# Mutating a minibinder against an archaeal reverse transcriptase-like protein

Our target is the reverse transcriptase-like protein from a Thermoplasmatota archaeon.

Target sequence: MLIMEFDASCRENPGGPGGYGVVIKRDGKIIDELVGPLKNMDDMTNNRAEYLALIISLKYLKNRYPDEPIICRGDSRLVIRQMVGESSVDSDSLFDLWKRASKVAGGMDISFEWIERNENKRADELSRRKTVPK

Starting binder: MKRLEEFMELLKEKDPELYHMLIGVVEEMKRYSELDPEEREQLRKRIKMMMIMMKNDPELYEEFKAVIEELKEEYAGR

This is the structural model for those sequences.
């Protein structure tokens, strides 16, 4: 069984940078980490960035660790509640992202759990790294 | 770079997340001579990550590999 923790950052600036960070654990040990920039979009928000980090991590996990049960942890209460069906997705800006994340997750043995931000520090740190120099 | 442009159009339709990741890789490759060794290693890791994300689509996987080789040839000596 794997634990996956994810986070994203969204920095201000027209076209400003964002990033994603993902920590993958087995038996309490980090076995894998994902880091990268998120393409800046005019209407990027923290929630949209969180969904992108989730989609990227799910697509990676599906191919890298097939058939492994996964507990996915995130610190966005909105995203987690929407993924488990406890909140509706009324925003047009999030609906497409939620649909894509749900499609990938639907083919996986995965559950979702909300965690506090202070429990998600490594993923947050990874999401804030600048992987491309200015 | 006709191959890159054709691949970008294909990927944009097929996998938007991979498409946006590819755009980032292309931007870093254009600045490759300006990257320090750590940044180059991180770029290599992200390319490997993308290959893993494509490994169950052999046509996509092989085309991605070909595009990366063309980018290396075009920009690795800038």
């Amino acid at each position: 069984m794997l634990i996956m923790e994810f986070d994203a950052s969204c920095r201000e600036n027209p076209g400003g940078p964002g990033g994603y960070g993902v920590v993958i654990k087995r038996d309490g040990k980090i076995i894998d980490e994902l880091v990268g920039p998120l393409k800046n979009m005019d209407d990027m928000t923290n929630n949209r960035a969180e969904y992108l980090a989730l989609i990227i991590s799910l697509k990676y996990l599906k191919n890298r660790y097939p058939d492994e049960p996964i507990i996915c942890r995130g610190d966005s209460r909105l995203v987690i509640r929407q993924m488990v069906g406890e909140s509706s997705v009324d925003s047009d800006s999030l609906f497409d992202l939620w649909k894509r994340a749900s499609k990938v997750a639907g083919g996986m043995d995965i559950s979702f759990e909300w965690i506090e931000r202070n429990e998600n520090k490594r993923a947050d740190e990874l999401s804030r790294r600048k992987t491309v120099p200015k | 770079m006709k191959r890159l442009e054709e691949f970008m159009e294909l990927l944009k339709e097929k996998d938007p997340e991979l498409y946006h990741m590819l755009i980032g890789v292309v931007e870093e490759m254009k600045r490759y001579s300006e990257l320090d060794p750590e940044e180059r290693e991180q770029l290599r890791k992200r390319i490997k990550m993308m290959m893993i994300m494509m490994k169950n689509d052999p046509e996509l996987y092989e085309e991605f590999k070909a595009v990366i080789e063309e980018l290396k040839e075009e920009y690795a000596g800038r």

Nothing here has been made or tested; all structures and binding effects are predictions.

## p.Asp15Lys and p.Gln42His

With p.Asp15Lys and p.Gln42His, the modelled interface is far less stable than in the starting binder, our reference. The binder's Asp15, in the loop before helix 2, forms a salt bridge with target Lys59, while its Gln42, on helix 3, has no steady partner. The mutant cannot be placed reliably, perhaps because lysine now faces lysine.

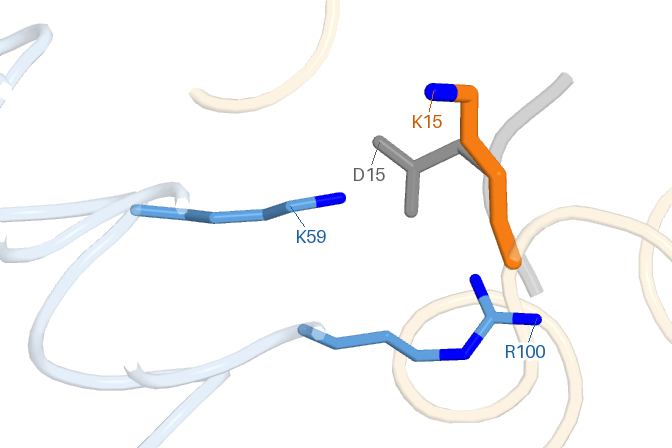
The p.Asp15Lys site with target Lys59 and Arg100, showing the old side chain in gray, the new in orange and target residues in blue. Only one of the repeated predictions is pictured each time, with dashes for its possible hydrogen bonds; the text follows the consensus of the predictions, so the two can differ.

## p.Arg46Leu and p.Met49Leu

The predicted effect of p.Arg46Leu with p.Met49Leu is unfavorable. On binder helix 3, Arg46 rests against target Pro37, and Met49 against target Tyr20, Leu34 and Tyr60. Both leucines keep those partners, so the contacts don't explain the decline.

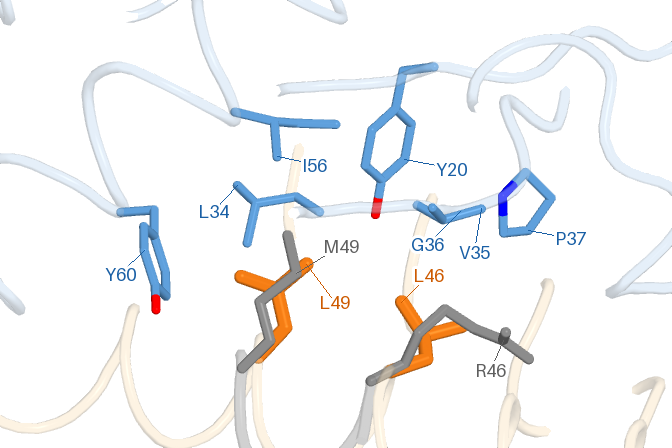
The p.Arg46Leu and p.Met49Leu sites with target Tyr20, Leu34, Pro37 and Tyr60.

## p.Glu17Gln and p.Asn56His

I'd call p.Glu17Gln with p.Asn56His a heavy loser for predicted binding. Glu17, on binder helix 2, lies against target Ile55 and Ile56 and pairs with target Lys59 and Arg100. The binder's loop residue Asn56 hydrogen-bonds to target Asn63. No dependable pose emerges. Neutral glutamine cannot form salt bridges, though histidine may share the blame.

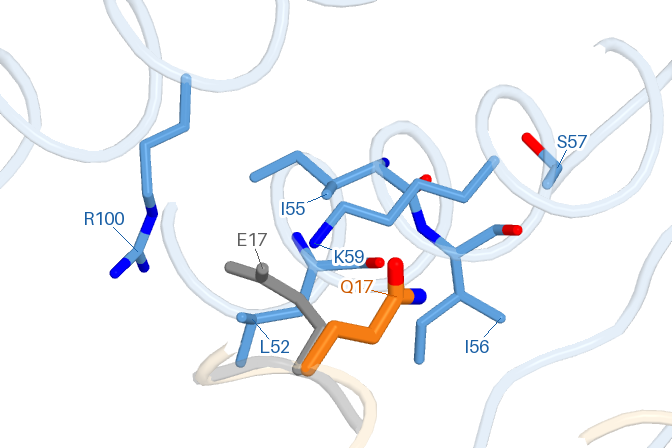
The p.Glu17Gln site, overlaid on the reference pose, with target Ile55, Ile56, Lys59 and Arg100.

## p.Glu39Arg and p.Met53Leu

The p.Glu39Arg, p.Met53Leu mutant is predicted to bind far less strongly than the reference. On binder helix 3, Glu39 grazes target Val132 and Pro133. Further along, Met53 lies across target Ile56, Lys59 and Tyr60, its backbone hydrogen-bonded to target Asn63. The mutant's placement is uncertain, and either the charge reversal or the branched leucine could be responsible.

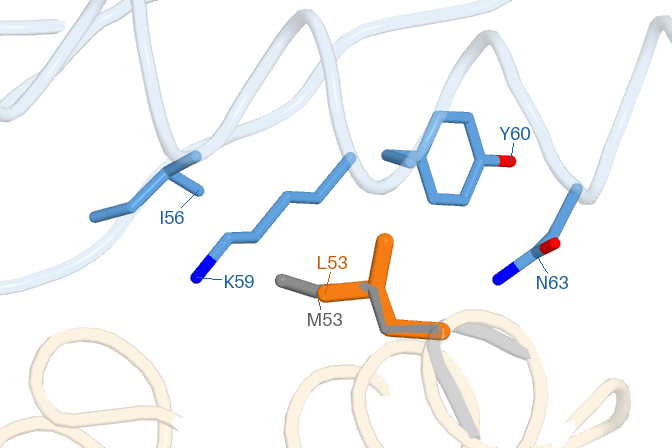
The p.Met53Leu site, overlaid on the reference pose, with target Ile56, Lys59, Tyr60 and Asn63.

## p.Met21Tyr and p.Met53Arg

After p.Met21Tyr and p.Met53Arg, the computed interface is much less stable. Met21, on binder helix 2, shares target Ile56 with the binder's Met53. Replacing both flexible, nonpolar chains leaves no trustworthy pose. Tyrosine may crowd the patch, and arginine would bring positive charge near target Lys59.

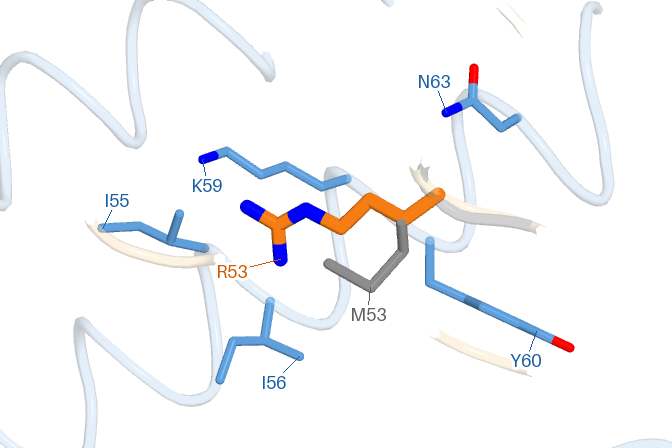
The p.Met53Arg site, overlaid on the reference pose, with target Ile56, Lys59 and Tyr60.

## p.Glu28Trp and p.Met49Trp

The modelled effect of p.Glu28Trp with p.Met49Trp is strongly unfavorable. Glu28, on binder helix 2, leans on target Val132, and the binder's Met49 occupies the patch around target Tyr20. The mutant has no clear docking position, so one or both rings may be too large.

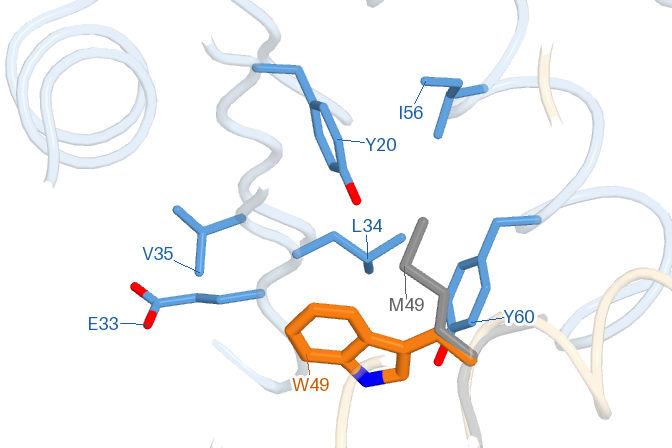
The p.Met49Trp site with target Tyr20, Leu34 and Tyr60.

## p.Arg31Phe and p.Gln42Lys

I'd count p.Arg31Phe with p.Gln42Lys as a big loss for expected binding. Arg31, on binder helix 2, touches target Pro133. Aromatic rings often suit proline, yet this mutant cannot be positioned with confidence. The binder's Gln42 has no steady contact to lose, so the cause is unclear.

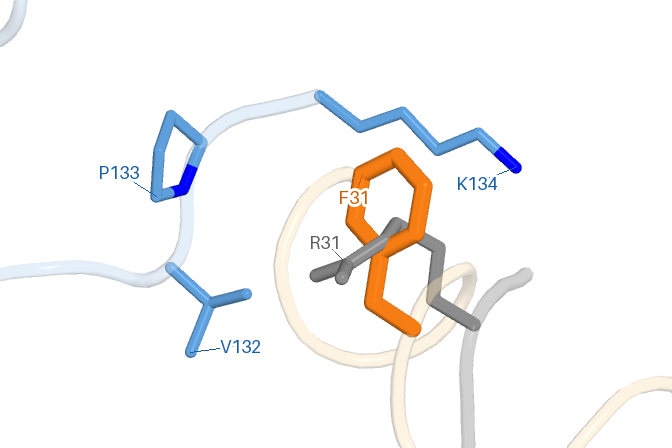
The p.Arg31Phe site with target Val132, Pro133 and Lys134.

## p.Glu17Gly and p.Glu28Leu

The p.Glu17Gly, p.Glu28Leu mutant is modelled as binding much more weakly than the reference, with no reliable pose. Glycine removes the side chain that bridges target Lys59 and Arg100, and it tends to loosen helices. That could outweigh anything leucine offers target Val132.

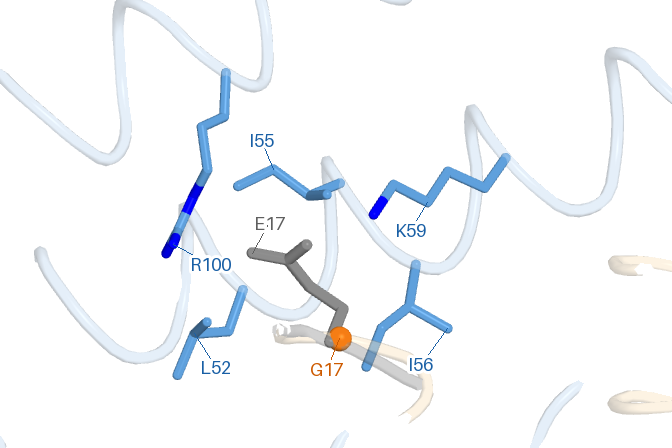
The p.Glu17Gly site, overlaid on the reference pose, with target Ile56, Lys59 and Arg100.

## p.Asp15Glu and p.Glu39Arg

With p.Asp15Glu and p.Glu39Arg, the predicted interface is far less stable, and the pose is unresolved. Glutamate preserves the charge facing target Lys59, so its extra length may matter. But arginine at binder position 39 has now appeared in two poor mutants and is equally suspect.

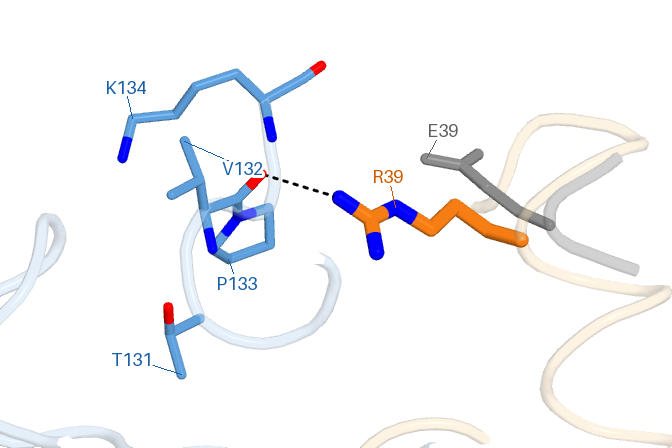
The p.Glu39Arg site with target Thr131, Val132 and Pro133.

## p.Glu28Ile and p.Arg31Trp

The computed effect of p.Glu28Ile with p.Arg31Trp is sharply unfavorable. The original side chains meet target Val132 and Pro133, which look like natural partners for hydrophobic replacements. Yet no convincing pose appears, suggesting that shape matters as well as greasiness.

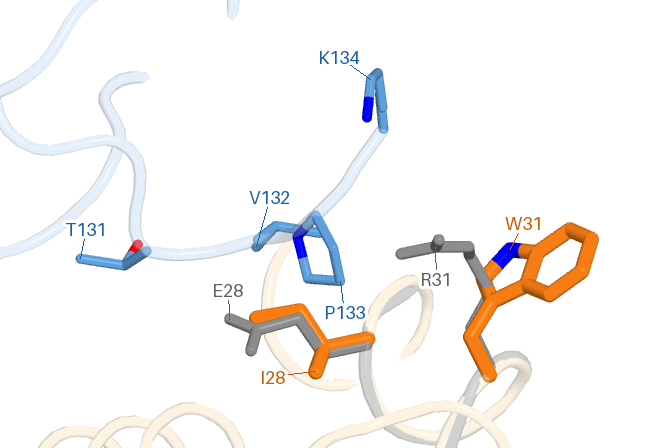
The p.Glu28Ile and p.Arg31Trp sites, overlaid on the reference pose, with target Val132 and Pro133.

## p.Asp15Asn and p.Arg46Lys

I'd call p.Asp15Asn with p.Arg46Lys a major setback for predicted binding. Asparagine gives up the charge that pairs with target Lys59, and lysine shortens the side chain beside target Pro37. Again the placement is uncertain. All three replacements of the binder's Asp15 fare badly, though none is tested alone.

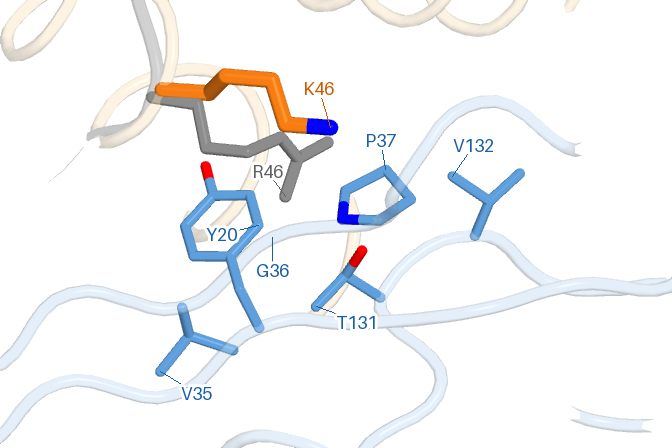
The p.Arg46Lys site, overlaid on the reference pose, with target Val35, Gly36 and Pro37.

## p.Arg31Met and p.Glu39Gln

The p.Arg31Met, p.Glu39Gln mutant is predicted to engage the target more strongly than the reference. The binder's Met31 reaches target Val132 as well as Pro133, and its Gln39 settles against target Thr131 and Val132, where glutamate only brushed the surface. Flexible, uncharged chains may suit this loop, though we cannot divide the credit.

Elsewhere, binder Leu35 meets target Val132, binder Glu38 pairs with target Arg129, and binder Arg46 hydrogen-bonds to the backbone of target Val35. The binder's Ile52 and Met53 lose their backbone bonds to target Asn63, and Met53 leaves target Ile56. This mutant becomes the reference.

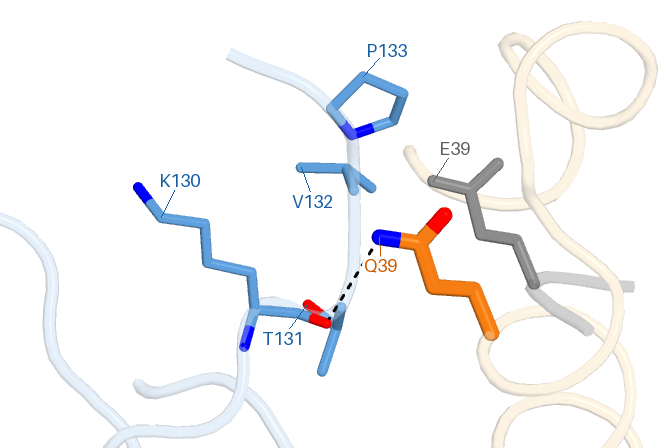
The p.Glu39Gln site with target Thr131, Val132 and Pro133.

## p.Glu17Trp and p.Glu34Trp

After p.Glu17Trp and p.Glu34Trp, the modelled interface is much less stable, without a credible pose. Glu34, on binder helix 2, only skims target Pro133. The likelier culprit is position 17, where tryptophan, like glutamine and glycine, cannot form salt bridges with target Lys59 and Arg100.

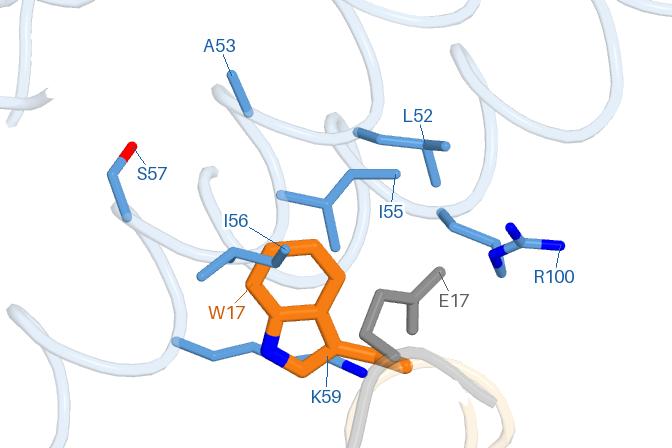
The p.Glu17Trp site, overlaid on the reference pose, with target Ile56, Lys59 and Arg100.

## p.Glu28Met and p.Met53Ile

The predicted effect of p.Glu28Met with p.Met53Ile is very unfavorable. The binder's Ile53 keeps target Lys59 and Tyr60, and its backbone and that of Ile52 regain their bonds to target Asn63. But binder positions 28, 31 and 35 all lose hold of target Val132, and the Glu38 salt bridge to target Arg129 goes. Releasing that target loop plausibly costs more than the hydrogen bonds return.

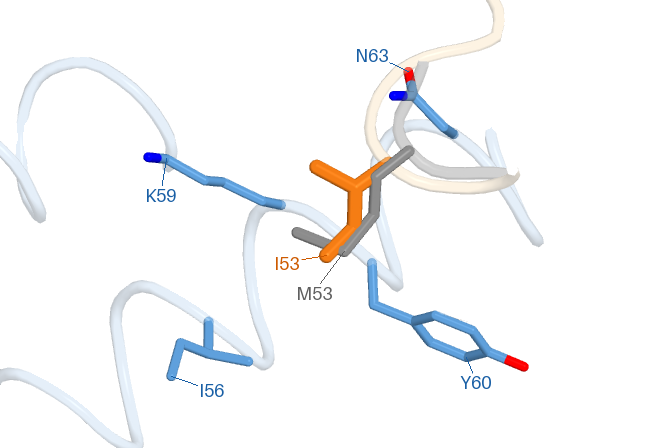
The p.Met53Ile site with target Lys59, Tyr60 and Asn63.

## p.Gly24Asn and p.Met29Phe

I'd call p.Gly24Asn with p.Met29Phe a winner for predicted binding. Both sit on binder helix 2. Gly24 scarcely reaches target Pro37 and Lys39, whereas asparagine rests against both and hydrogen-bonds to target Asn40. Position 29 has no steady target contact before or after, so asparagine offers the more direct explanation, though it is not tested alone.

The binder's Glu27 also bonds to target Asn40, and its Ile52 and Met53 recover their backbone bonds to target Asn63, while its Glu38 loses target Arg129. We carry both mutations into the new reference.

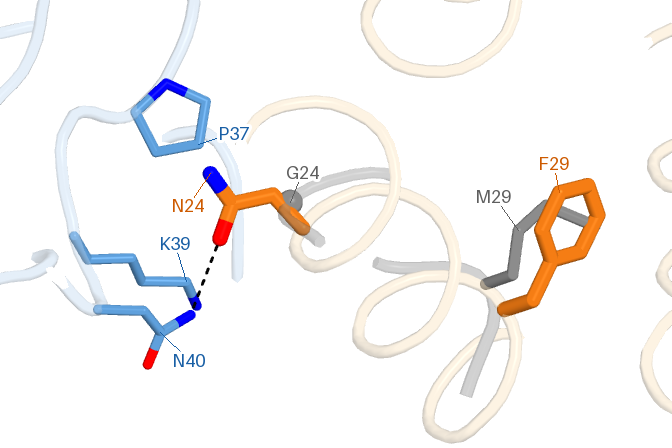
The p.Gly24Asn and p.Met29Phe sites with target Pro37, Lys39 and Asn40.

## p.Glu34Lys and p.Ile52Val

The p.Glu34Lys, p.Ile52Val mutant is expected to bind about as strongly as the reference, which stays unchanged. Lysine, like glutamate, just brushes target Pro133. On binder helix 3, valine keeps isoleucine's contacts with target Tyr60, Asn63 and Arg64, including the backbone bond to Asn63. The missing carbon seems dispensable.

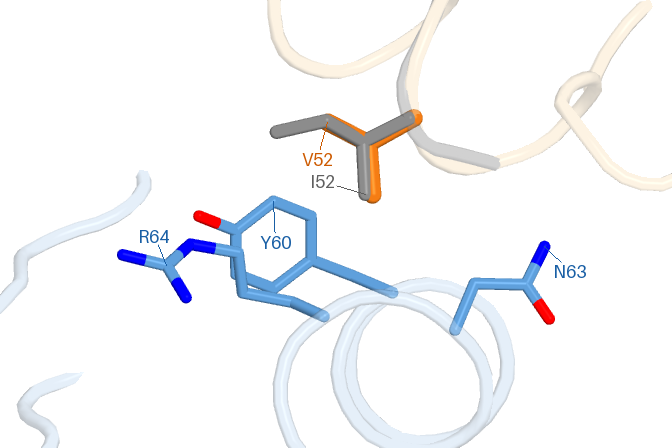
The p.Ile52Val site with target Tyr60, Asn63 and Arg64.

## p.Gln42Val and p.Ile52Val

With p.Gln42Val and p.Ile52Val, the computed interface is far less stable. The binder's Val52 again keeps its contacts, and its earlier tolerance points suspicion at position 42. There, glutamine's light touch on target Val35 and Arg129 gives way to valine against target Thr131, while binder Leu35 loses target Val132. The new contact may unsettle the fit against that loop.

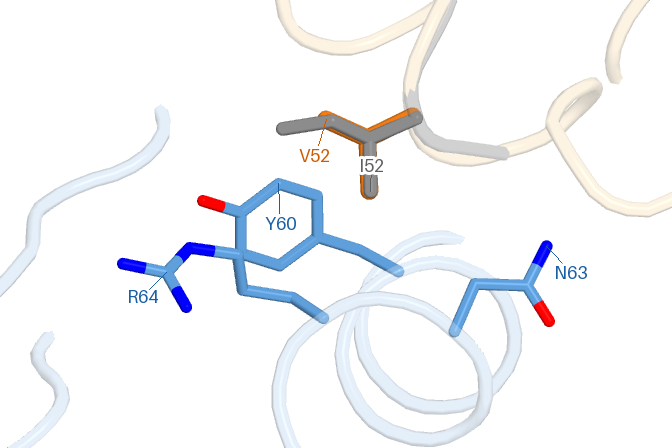
The p.Ile52Val site beside target Tyr60, Asn63 and Arg64.

## The resulting design

The best design carries p.Gly24Asn, p.Met29Phe, p.Arg31Met and p.Glu39Gln. It is predicted to bind far better than the starting binder, with a confidently modelled interface.

Final binder: MKRLEEFMELLKEKDPELYHMLINVVEEFKMYSELDPEQREQLRKRIKMMMIMMKNDPELYEEFKAVIEELKEEYAGR

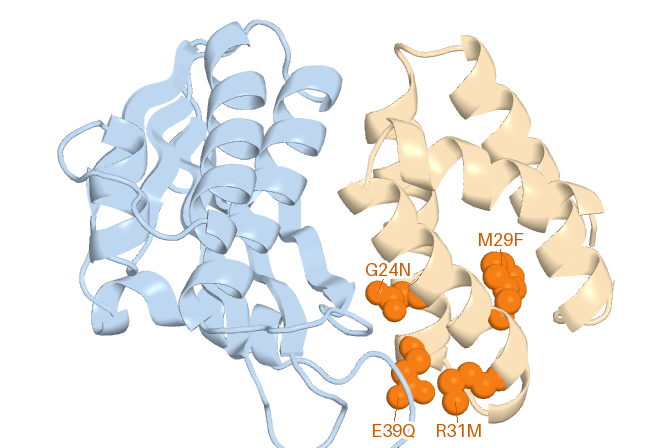
The final complex, with the target pale blue, the binder pale orange and the mutated side chains as orange spheres.

So what does this target want? Every mutation comes paired, so these are inferences. Facing target Lys59 and Arg100, the predictions favor the binder's acidic Asp15 and Glu17. They favor its methionines at 21, 49 and 53 against the surface formed by target Tyr20, Leu34, Ile56 and Tyr60. Around target Asn63, they favor isoleucine or valine at binder position 52, with hydrogen bonds from the neighboring backbone and Asn56.

Along the target's Val35 to Asn40 stretch, they favor the binder's polar Asn24, Glu27 and Arg46. At target Thr131 to Pro133, they favor the binder's Glu28, Leu35 and flexible, uncharged Met31 and Gln39, with Gln42 kept nearby.

On the binder, they argue against removing the acids at 15 and 17, putting arginine at 39, making 28 hydrophobic, or crowding existing contacts with aromatic rings.